Scientist: The target is the bacterial ribosomal silencing factor RsfS: MEKKVKMIVDAILEKKGLNTVVIDLTEISPFTDYFIITTGISSVQTNAIKENIYRKLKKTYKNVNIEGENAGVWILMDYGDVVVHIFQQEERERYSLESLWADGKVTYIGDEDVS

The starting binder is a nanobody: QVQLQESGGGLVQAGGSLRLSCAASGRTFEALSVGWYRQAPGKEREFVATISFLGSTKYADSVKGRFTISRDNAKNTVYLQMNSLKPEDTAVYYCAASAHLTSSLRLGGEEYWDYWGQGTQVTVSS

The predicted pose of the binder on its target:
Amino acid sequence: MEKKVKMIVDAILEKKGLNTVVIDLTEISPFTDYFIITTGISSVQTNAIKENIYRKLKKTYKNVNIEGENAGVWILMDYGDVVVHIFQQEERERYSLESLWADGKVTYIGDEDVS
Amino acid sequence: QVQLQESGGGLVQAGGSLRLSCAASGRTFEALSVGWYRQAPGKEREFVATISFLGSTKYADSVKGRFTISRDNAKNTVYLQMNSLKPEDTAVYYCAASAHLTSSLRLGGEEYWDYWGQGTQVTVSS
């Protein structure tokens, strides 16, 4: 688990993100190394998670592209080698991104094989 | 797997309009970013427009203000509305899709697109 991934996960947990998953894509994707997927209960919480990640990372990892903030239902934070997906619960269930990328190495936060 | 089928091409006079459709089959259309490319005879294939899985759009300078990309997730379809058509818009138009779930700023290169349609001919007569 990279330092960048740990910083992001910690920022998520500080804002009470739920059902947080890290997917290691390093052996299957040429475009990114990790997905981090988490859930907020409202657009306020999804944006609070996004802001905390941004604030924690901006001194070290300056380049990010953020999409979906206005609706706050599905927010994307693209750091290049790590892409963060922040969902409200209903939208997360609709897409099942864990299933789409199940060939990756999935870590559920709270079931830590590596910290 | 994703399969893409374009439709709506044809012959139209300059100044006219066409709407292209890109229908997707397979899983999870809402997680796809979709783009339109075109290739005129004797030219390299060129970017026309993209719409990301979150709805962000981008256009080639040559089509800004004339073309509009949109998506209807209920119908698993992306549309390209082409207005004020010019003879230089004559080309085979291809739709392409990607499920890499990265930002829309990455949608510029042909290598990013995993799935391609067979193309539809648009001919604009003078």

How does it sit?

Colleague: The structures and binding changes here are all computed, with nothing measured at the bench. In the binder's CDR3, L101 rests against target F35, W74 and L97, while H100 and Y112 meet target F31. Binder S103 and S104 hydrogen-bond to target D78 and E67 respectively, and R106 forms a salt bridge with that same D78. In CDR2, F53 and L54 cover target W74 and L76, and in CDR1, T28 and E30 touch target Y95. This design is our reference until a mutant betters it.

Scientist: Is binding lost with S104H?

Colleague: Yes, predicted binding declines sharply. Binder S104 hydrogen-bonds to target E67 through both backbone and side chain. Histidine may be hard to accommodate in this version of the loop, but the mutant has no reliable placement to confirm that.

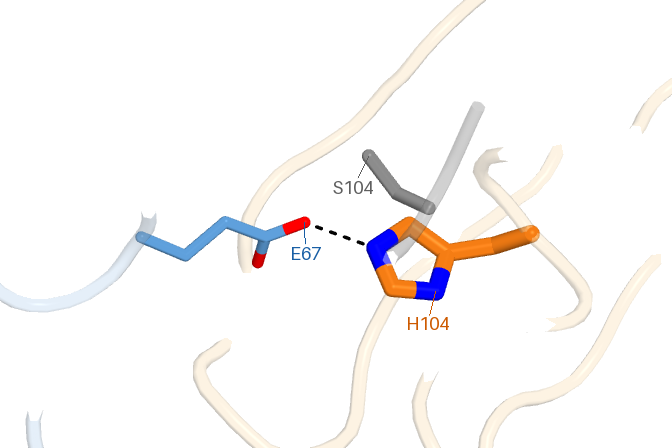
S104H beside target E67, with the old side chain gray, the new one orange and target residues blue. Dashes in these pictures mark polar contacts in a single prediction; the text counts only contacts that most of the models share.

Scientist: True or false: S103L with Y112W strengthens binding.

Colleague: False; predicted binding gets much weaker. Leucine removes the hydroxyl that binder S103 offers target D78, and tryptophan enlarges the ring lying against target F31. The mutant's position is uncertain, and neither substitution can be blamed alone.

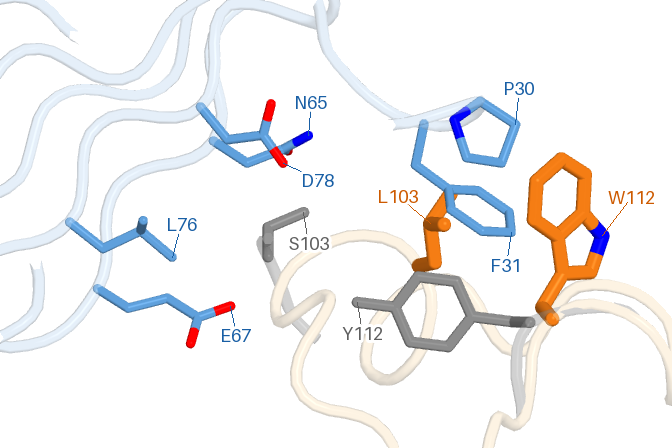
S103L and Y112W laid onto the earlier pose, near target F31, N65 and D78.

Scientist: How does the T102I and L105Q mutant stack up against the reference?

Colleague: Ahead of it in predicted binding, so both substitutions carry forward. Binder T102 only grazes target L76, D78 and V83, and isoleucine adds a light touch on target T32. Q105 lies against target N65 as leucine does. Elsewhere, binder S52 and S56 gain hydrogen bonds to target E67, and L101 trades its backbone hydrogen bond to target H85 for packing. The loops may settle better, though neither substitution is isolated.

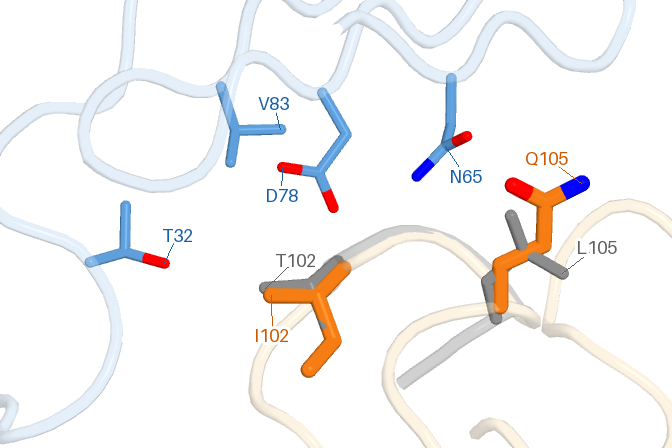
T102I and L105Q with target T32, N65, D78 and V83.

Scientist: Is binding lost with F53M, in CDR2?

Colleague: No, it's predicted to be preserved, and the reference stays. Phenylalanine contacts target W74, L76 and H85, whereas methionine keeps only W74. A flexible hydrophobic side chain seems an adequate stand-in for the ring.

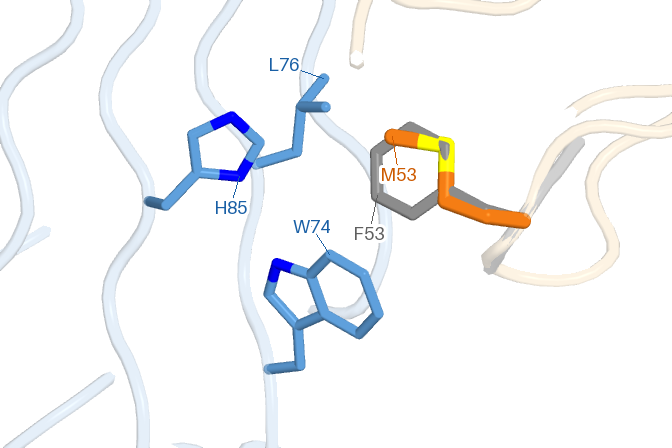
F53M with target W74, L76 and H85.

Scientist: True or false: S104H strengthens binding in the present reference.

Colleague: False; computed binding is essentially unchanged, so serine stays. Histidine keeps the backbone hydrogen bond to target E67, although the side-chain bond goes, as does the one from binder S52. The same substitution is very costly in the starting design, which suggests that I102 and Q105 together make the loop more tolerant.

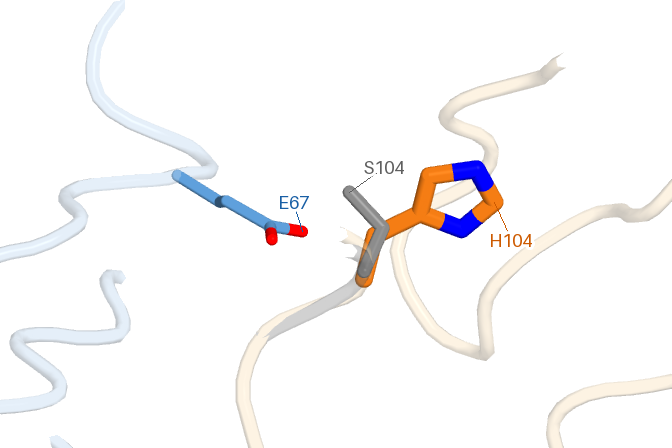
S104H next to target E67.

Scientist: How does S52P with S104K compare with the reference?

Colleague: Far behind it in the predictions, with no dependable bound arrangement. Both binder serines hydrogen-bond to target E67, and both hydroxyls are removed. Lysine could in principle pair with glutamate, while proline may distort CDR2, but their effects can't be separated.

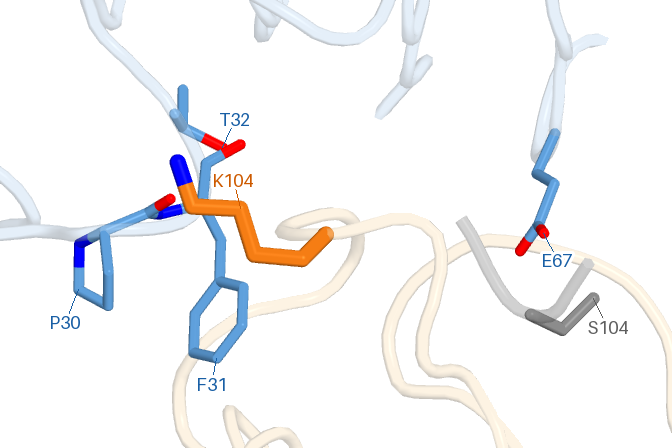
S104K laid onto the earlier pose, with target P30, F31, T32 and E67.

Scientist: Does R27L, in CDR1, cost any binding?

Colleague: No, modelled binding holds, and the reference is unchanged. Binder R27 only brushes target L100, and leucine makes no lasting contact, so this position probably lies too far out to matter much.

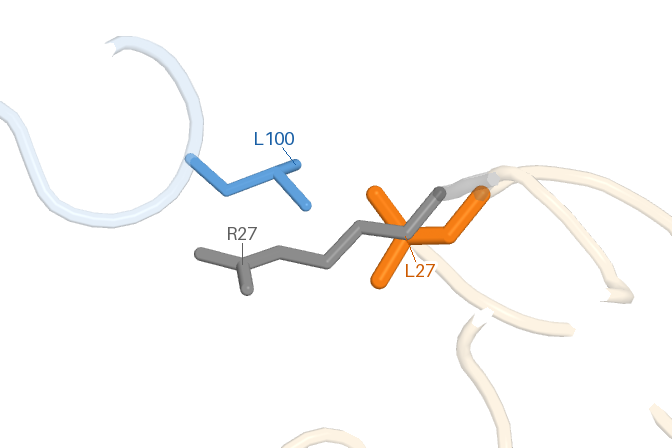
R27L near target L100.

Scientist: True or false: T28I, next door, strengthens binding.

Colleague: False; predicted binding is about the same, and threonine stays. Either side chain rests on target Y95, so the extra hydrophobic surface apparently adds little here.

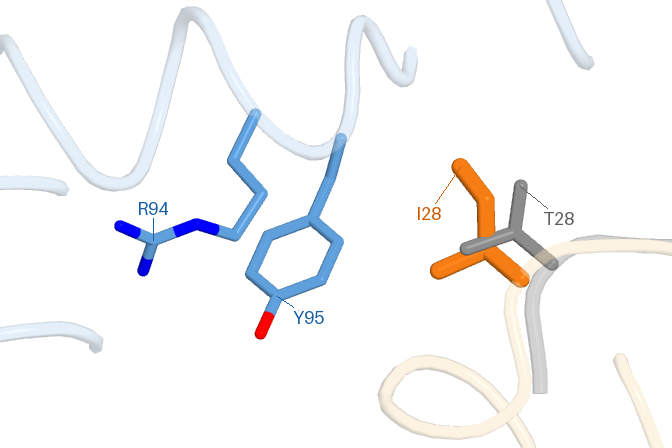
T28I with target R94 and Y95.

Scientist: Where does S103P stand against the reference?

Colleague: Behind it on predicted binding. In the reference, binder S103 hydrogen-bonds to target N65 and D78, with a backbone bond to D78 as well. Proline has neither a hydroxyl nor a backbone NH, a plausible cause, though the mutant can't be placed with confidence.

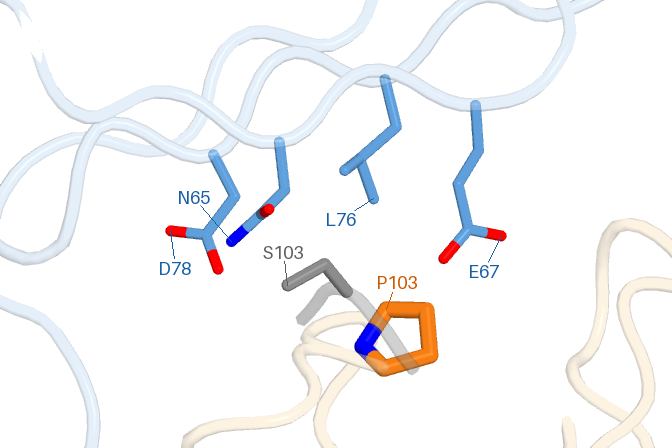
S103P among target N65, E67, L76 and D78.

Scientist: Is binding lost with S104A?

Colleague: No, the prediction is a gain, and A104 joins the reference. Alanine gives up the side-chain hydrogen bond to target E67 but keeps the backbone one, and binder S56 now also packs against that glutamate. The hydroxyl looks dispensable, and a small methyl group may let the neighbours fit more closely.

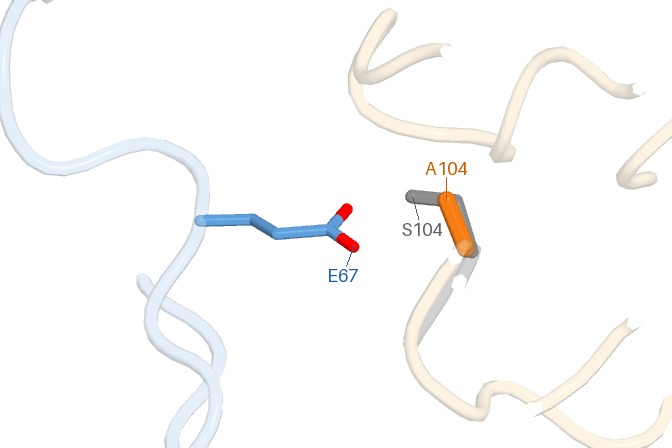
S104A beside target E67.

Scientist: True or false: A31V with L101P strengthens binding.

Colleague: False; binding is expected to weaken. Valine touches target Y95 just as binder A31 does. Proline keeps target F35, H85 and L97 and adds target W101 and a backbone bond to H85, but leaves target W74. Binder F53 also loses target L76. Proline may reshape CDR3 unfavorably, though valine could share the blame.

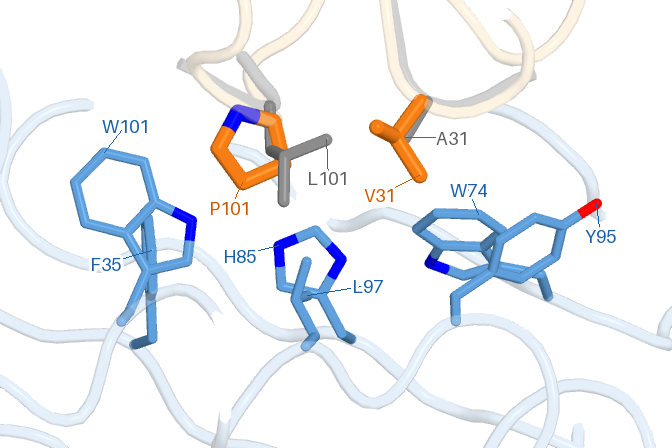
L101P and A31V with target F35, W74, H85, Y95, L97 and W101.

Scientist: How does A31L stack up against the reference?

Colleague: Far ahead in predicted binding, and it becomes the reference. Alanine at this CDR1 position reaches only target Y95, while leucine spans target Y95 and W74. Its longer side chain probably fills the space between those aromatic rings and shields them from water.

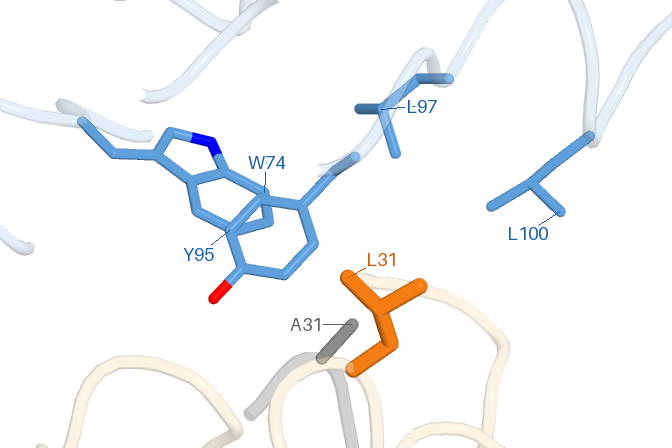
A31L with target W74, Y95, L97 and L100.

Scientist: Is binding lost with S103T?

Colleague: Yes, computed binding declines. Threonine retains serine's side-chain and backbone hydrogen bonds to target D78, but loses the bond to target N65 and comes up against target E67 and L76. The added methyl may crowd a site that fits serine closely, so more contact need not mean a better fit.

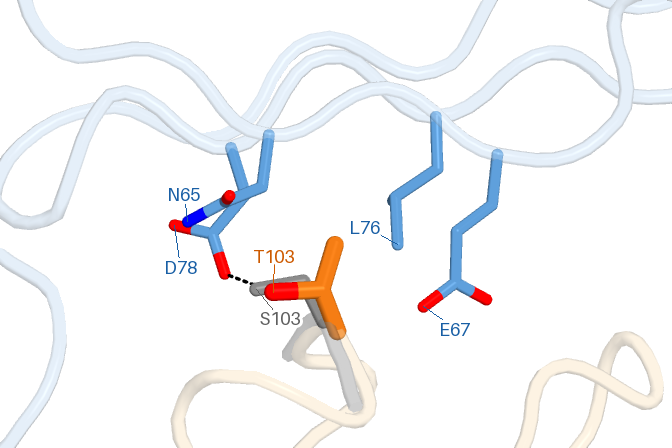
S103T among target N65, E67, L76 and D78.

Scientist: True or false: H100D with Q105Y strengthens binding.

Colleague: False; predicted binding is far weaker, and no trustworthy pose emerges. In the reference, binder H100 leans on target F31 and Q105 on target N65. A charge beside that phenyl ring, a bulky tyrosine beside the asparagine, or both could be responsible.

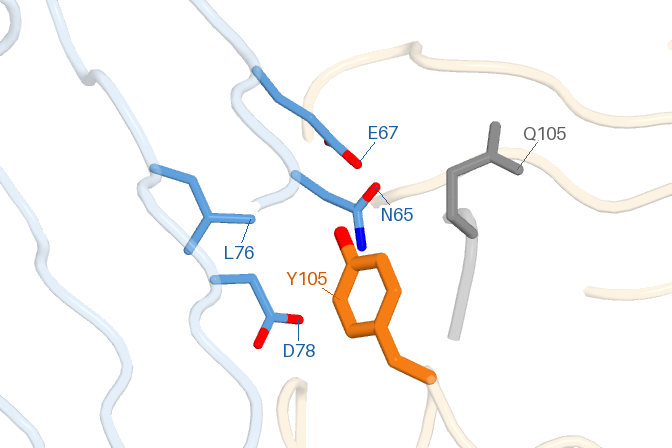
Q105Y laid onto the earlier pose, near target N65, E67, L76 and D78.

Scientist: How does F53Q fare against the reference?

Colleague: It's predicted to fall behind. Binder F53 covers target W74 and L76, and glutamine keeps only W74. Methionine does likewise without penalty in an earlier reference, so contacts alone don't explain the drop. Glutamine's polar amide probably suits this greasy surface less well.

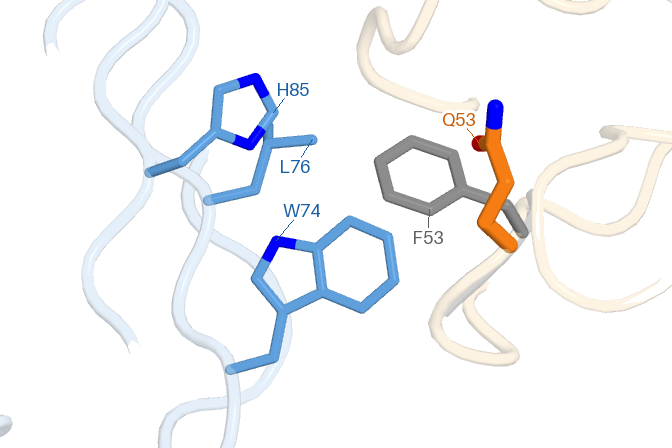
F53Q with target W74, L76 and H85.

Scientist: Does binding drop with L54D?

Colleague: Yes, steeply, according to the predictions. Binder L54 lies across target E67, W74 and L76. Aspartate abandons the hydrophobic pair and puts a negative charge near E67, which also loses its hydrogen bond from binder S56. Repulsion and lost packing likely compound each other.

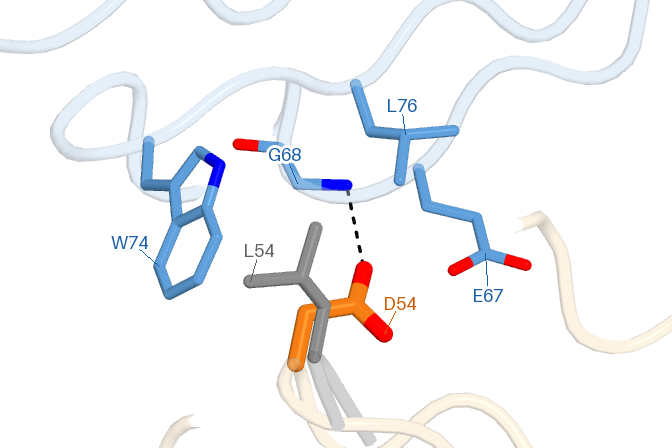
L54D with target E67, G68, W74 and L76.

Scientist: True or false: L101F with S103E strengthens binding.

Colleague: False; modelled binding gets much weaker. Phenylalanine keeps leucine's contacts with target F35, H85, L97 and W101 and adds target W74. Glutamate loses serine's side-chain hydrogen bonds to target N65 and D78 and brings its charge close to target E67. That makes it the likelier culprit, but this mutant doesn't isolate it.

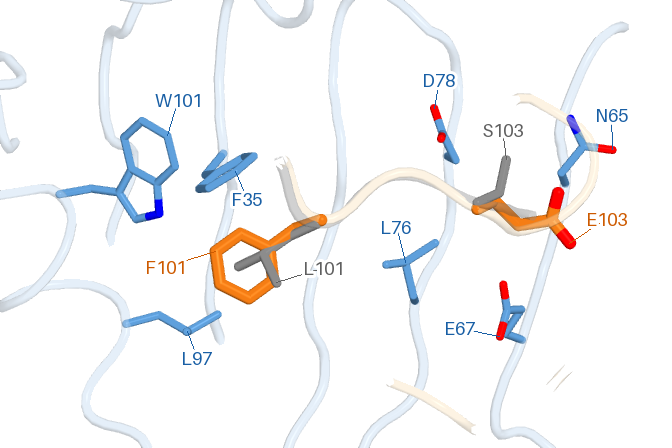
L101F and S103E with target F35, N65, E67, D78, L97 and W101.

Scientist: How does L101Y compare with the reference?

Colleague: Behind it on predicted binding. Tyrosine still meets target F35, L97 and W101 but loses leucine's contact with target H85. A rigid ring with a polar tip may fit this largely hydrophobic pocket less well.

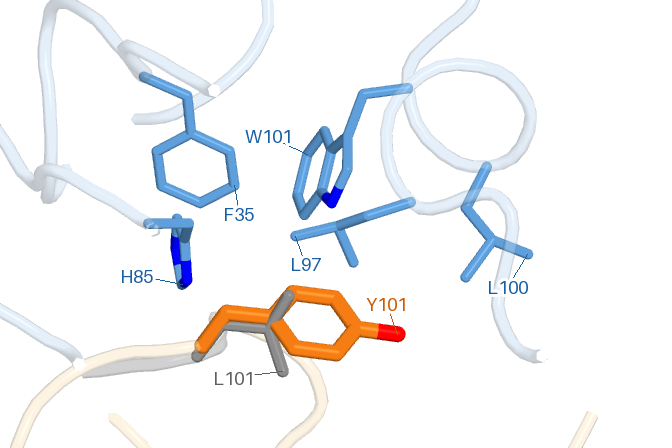
L101Y with target F35, H85, L97, L100 and W101.

Scientist: Which design comes out best overall?

Colleague: The one carrying A31L, T102I, S104A and L105Q: QVQLQESGGGLVQAGGSLRLSCAASGRTFELLSVGWYRQAPGKEREFVATISFLGSTKYADSVKGRFTISRDNAKNTVYLQMNSLKPEDTAVYYCAASAHLISAQRLGGEEYWDYWGQGTQVTVSS

Its predicted binding is far better than the starting design's, and its interface is modelled with confidence.

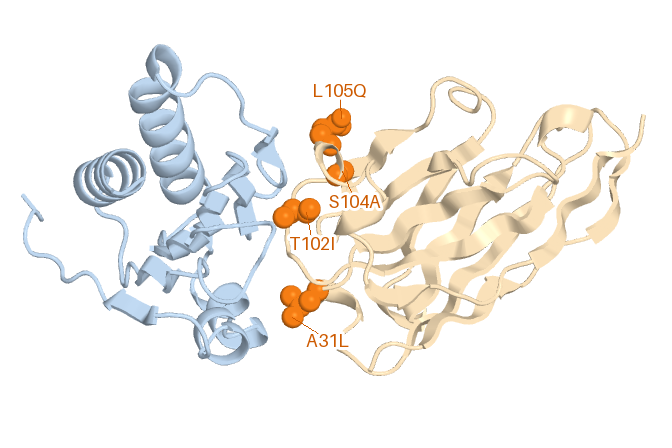
The whole final complex, with the target pale blue, the binder pale orange and side chains that differ from the start as orange spheres.

Scientist: So what does this target want from a binder?

Colleague: The predictions favor hydrophobic cover around target W74. That means leucine at binder position 31, reaching both W74 and target Y95, with phenylalanine or methionine at 53 and leucine at 54. At binder position 101, they favor leucine in the pocket lined by target F35, H85, L97 and W101.

On the polar side, they favor small residues: serine at binder 103 to bond with target N65 and D78, and alanine at 104, whose backbone bonds to target E67. Binder I102 and Q105 are favored as a pair. The best design also keeps binder S52 and S56 on target E67, R106 on target D78, and H100 and Y112 on target F31, though none of these is tested alone.

The predictions argue against acidic side chains near target E67, a polar residue at binder 53, tyrosine at 101, and proline or added bulk at 103. The hydrophobic substitutions at binder 27 and 28 bring no expected benefit, so added hydrophobic surface seems best placed where it can reach a further nonpolar partner, as leucine does at binder 31.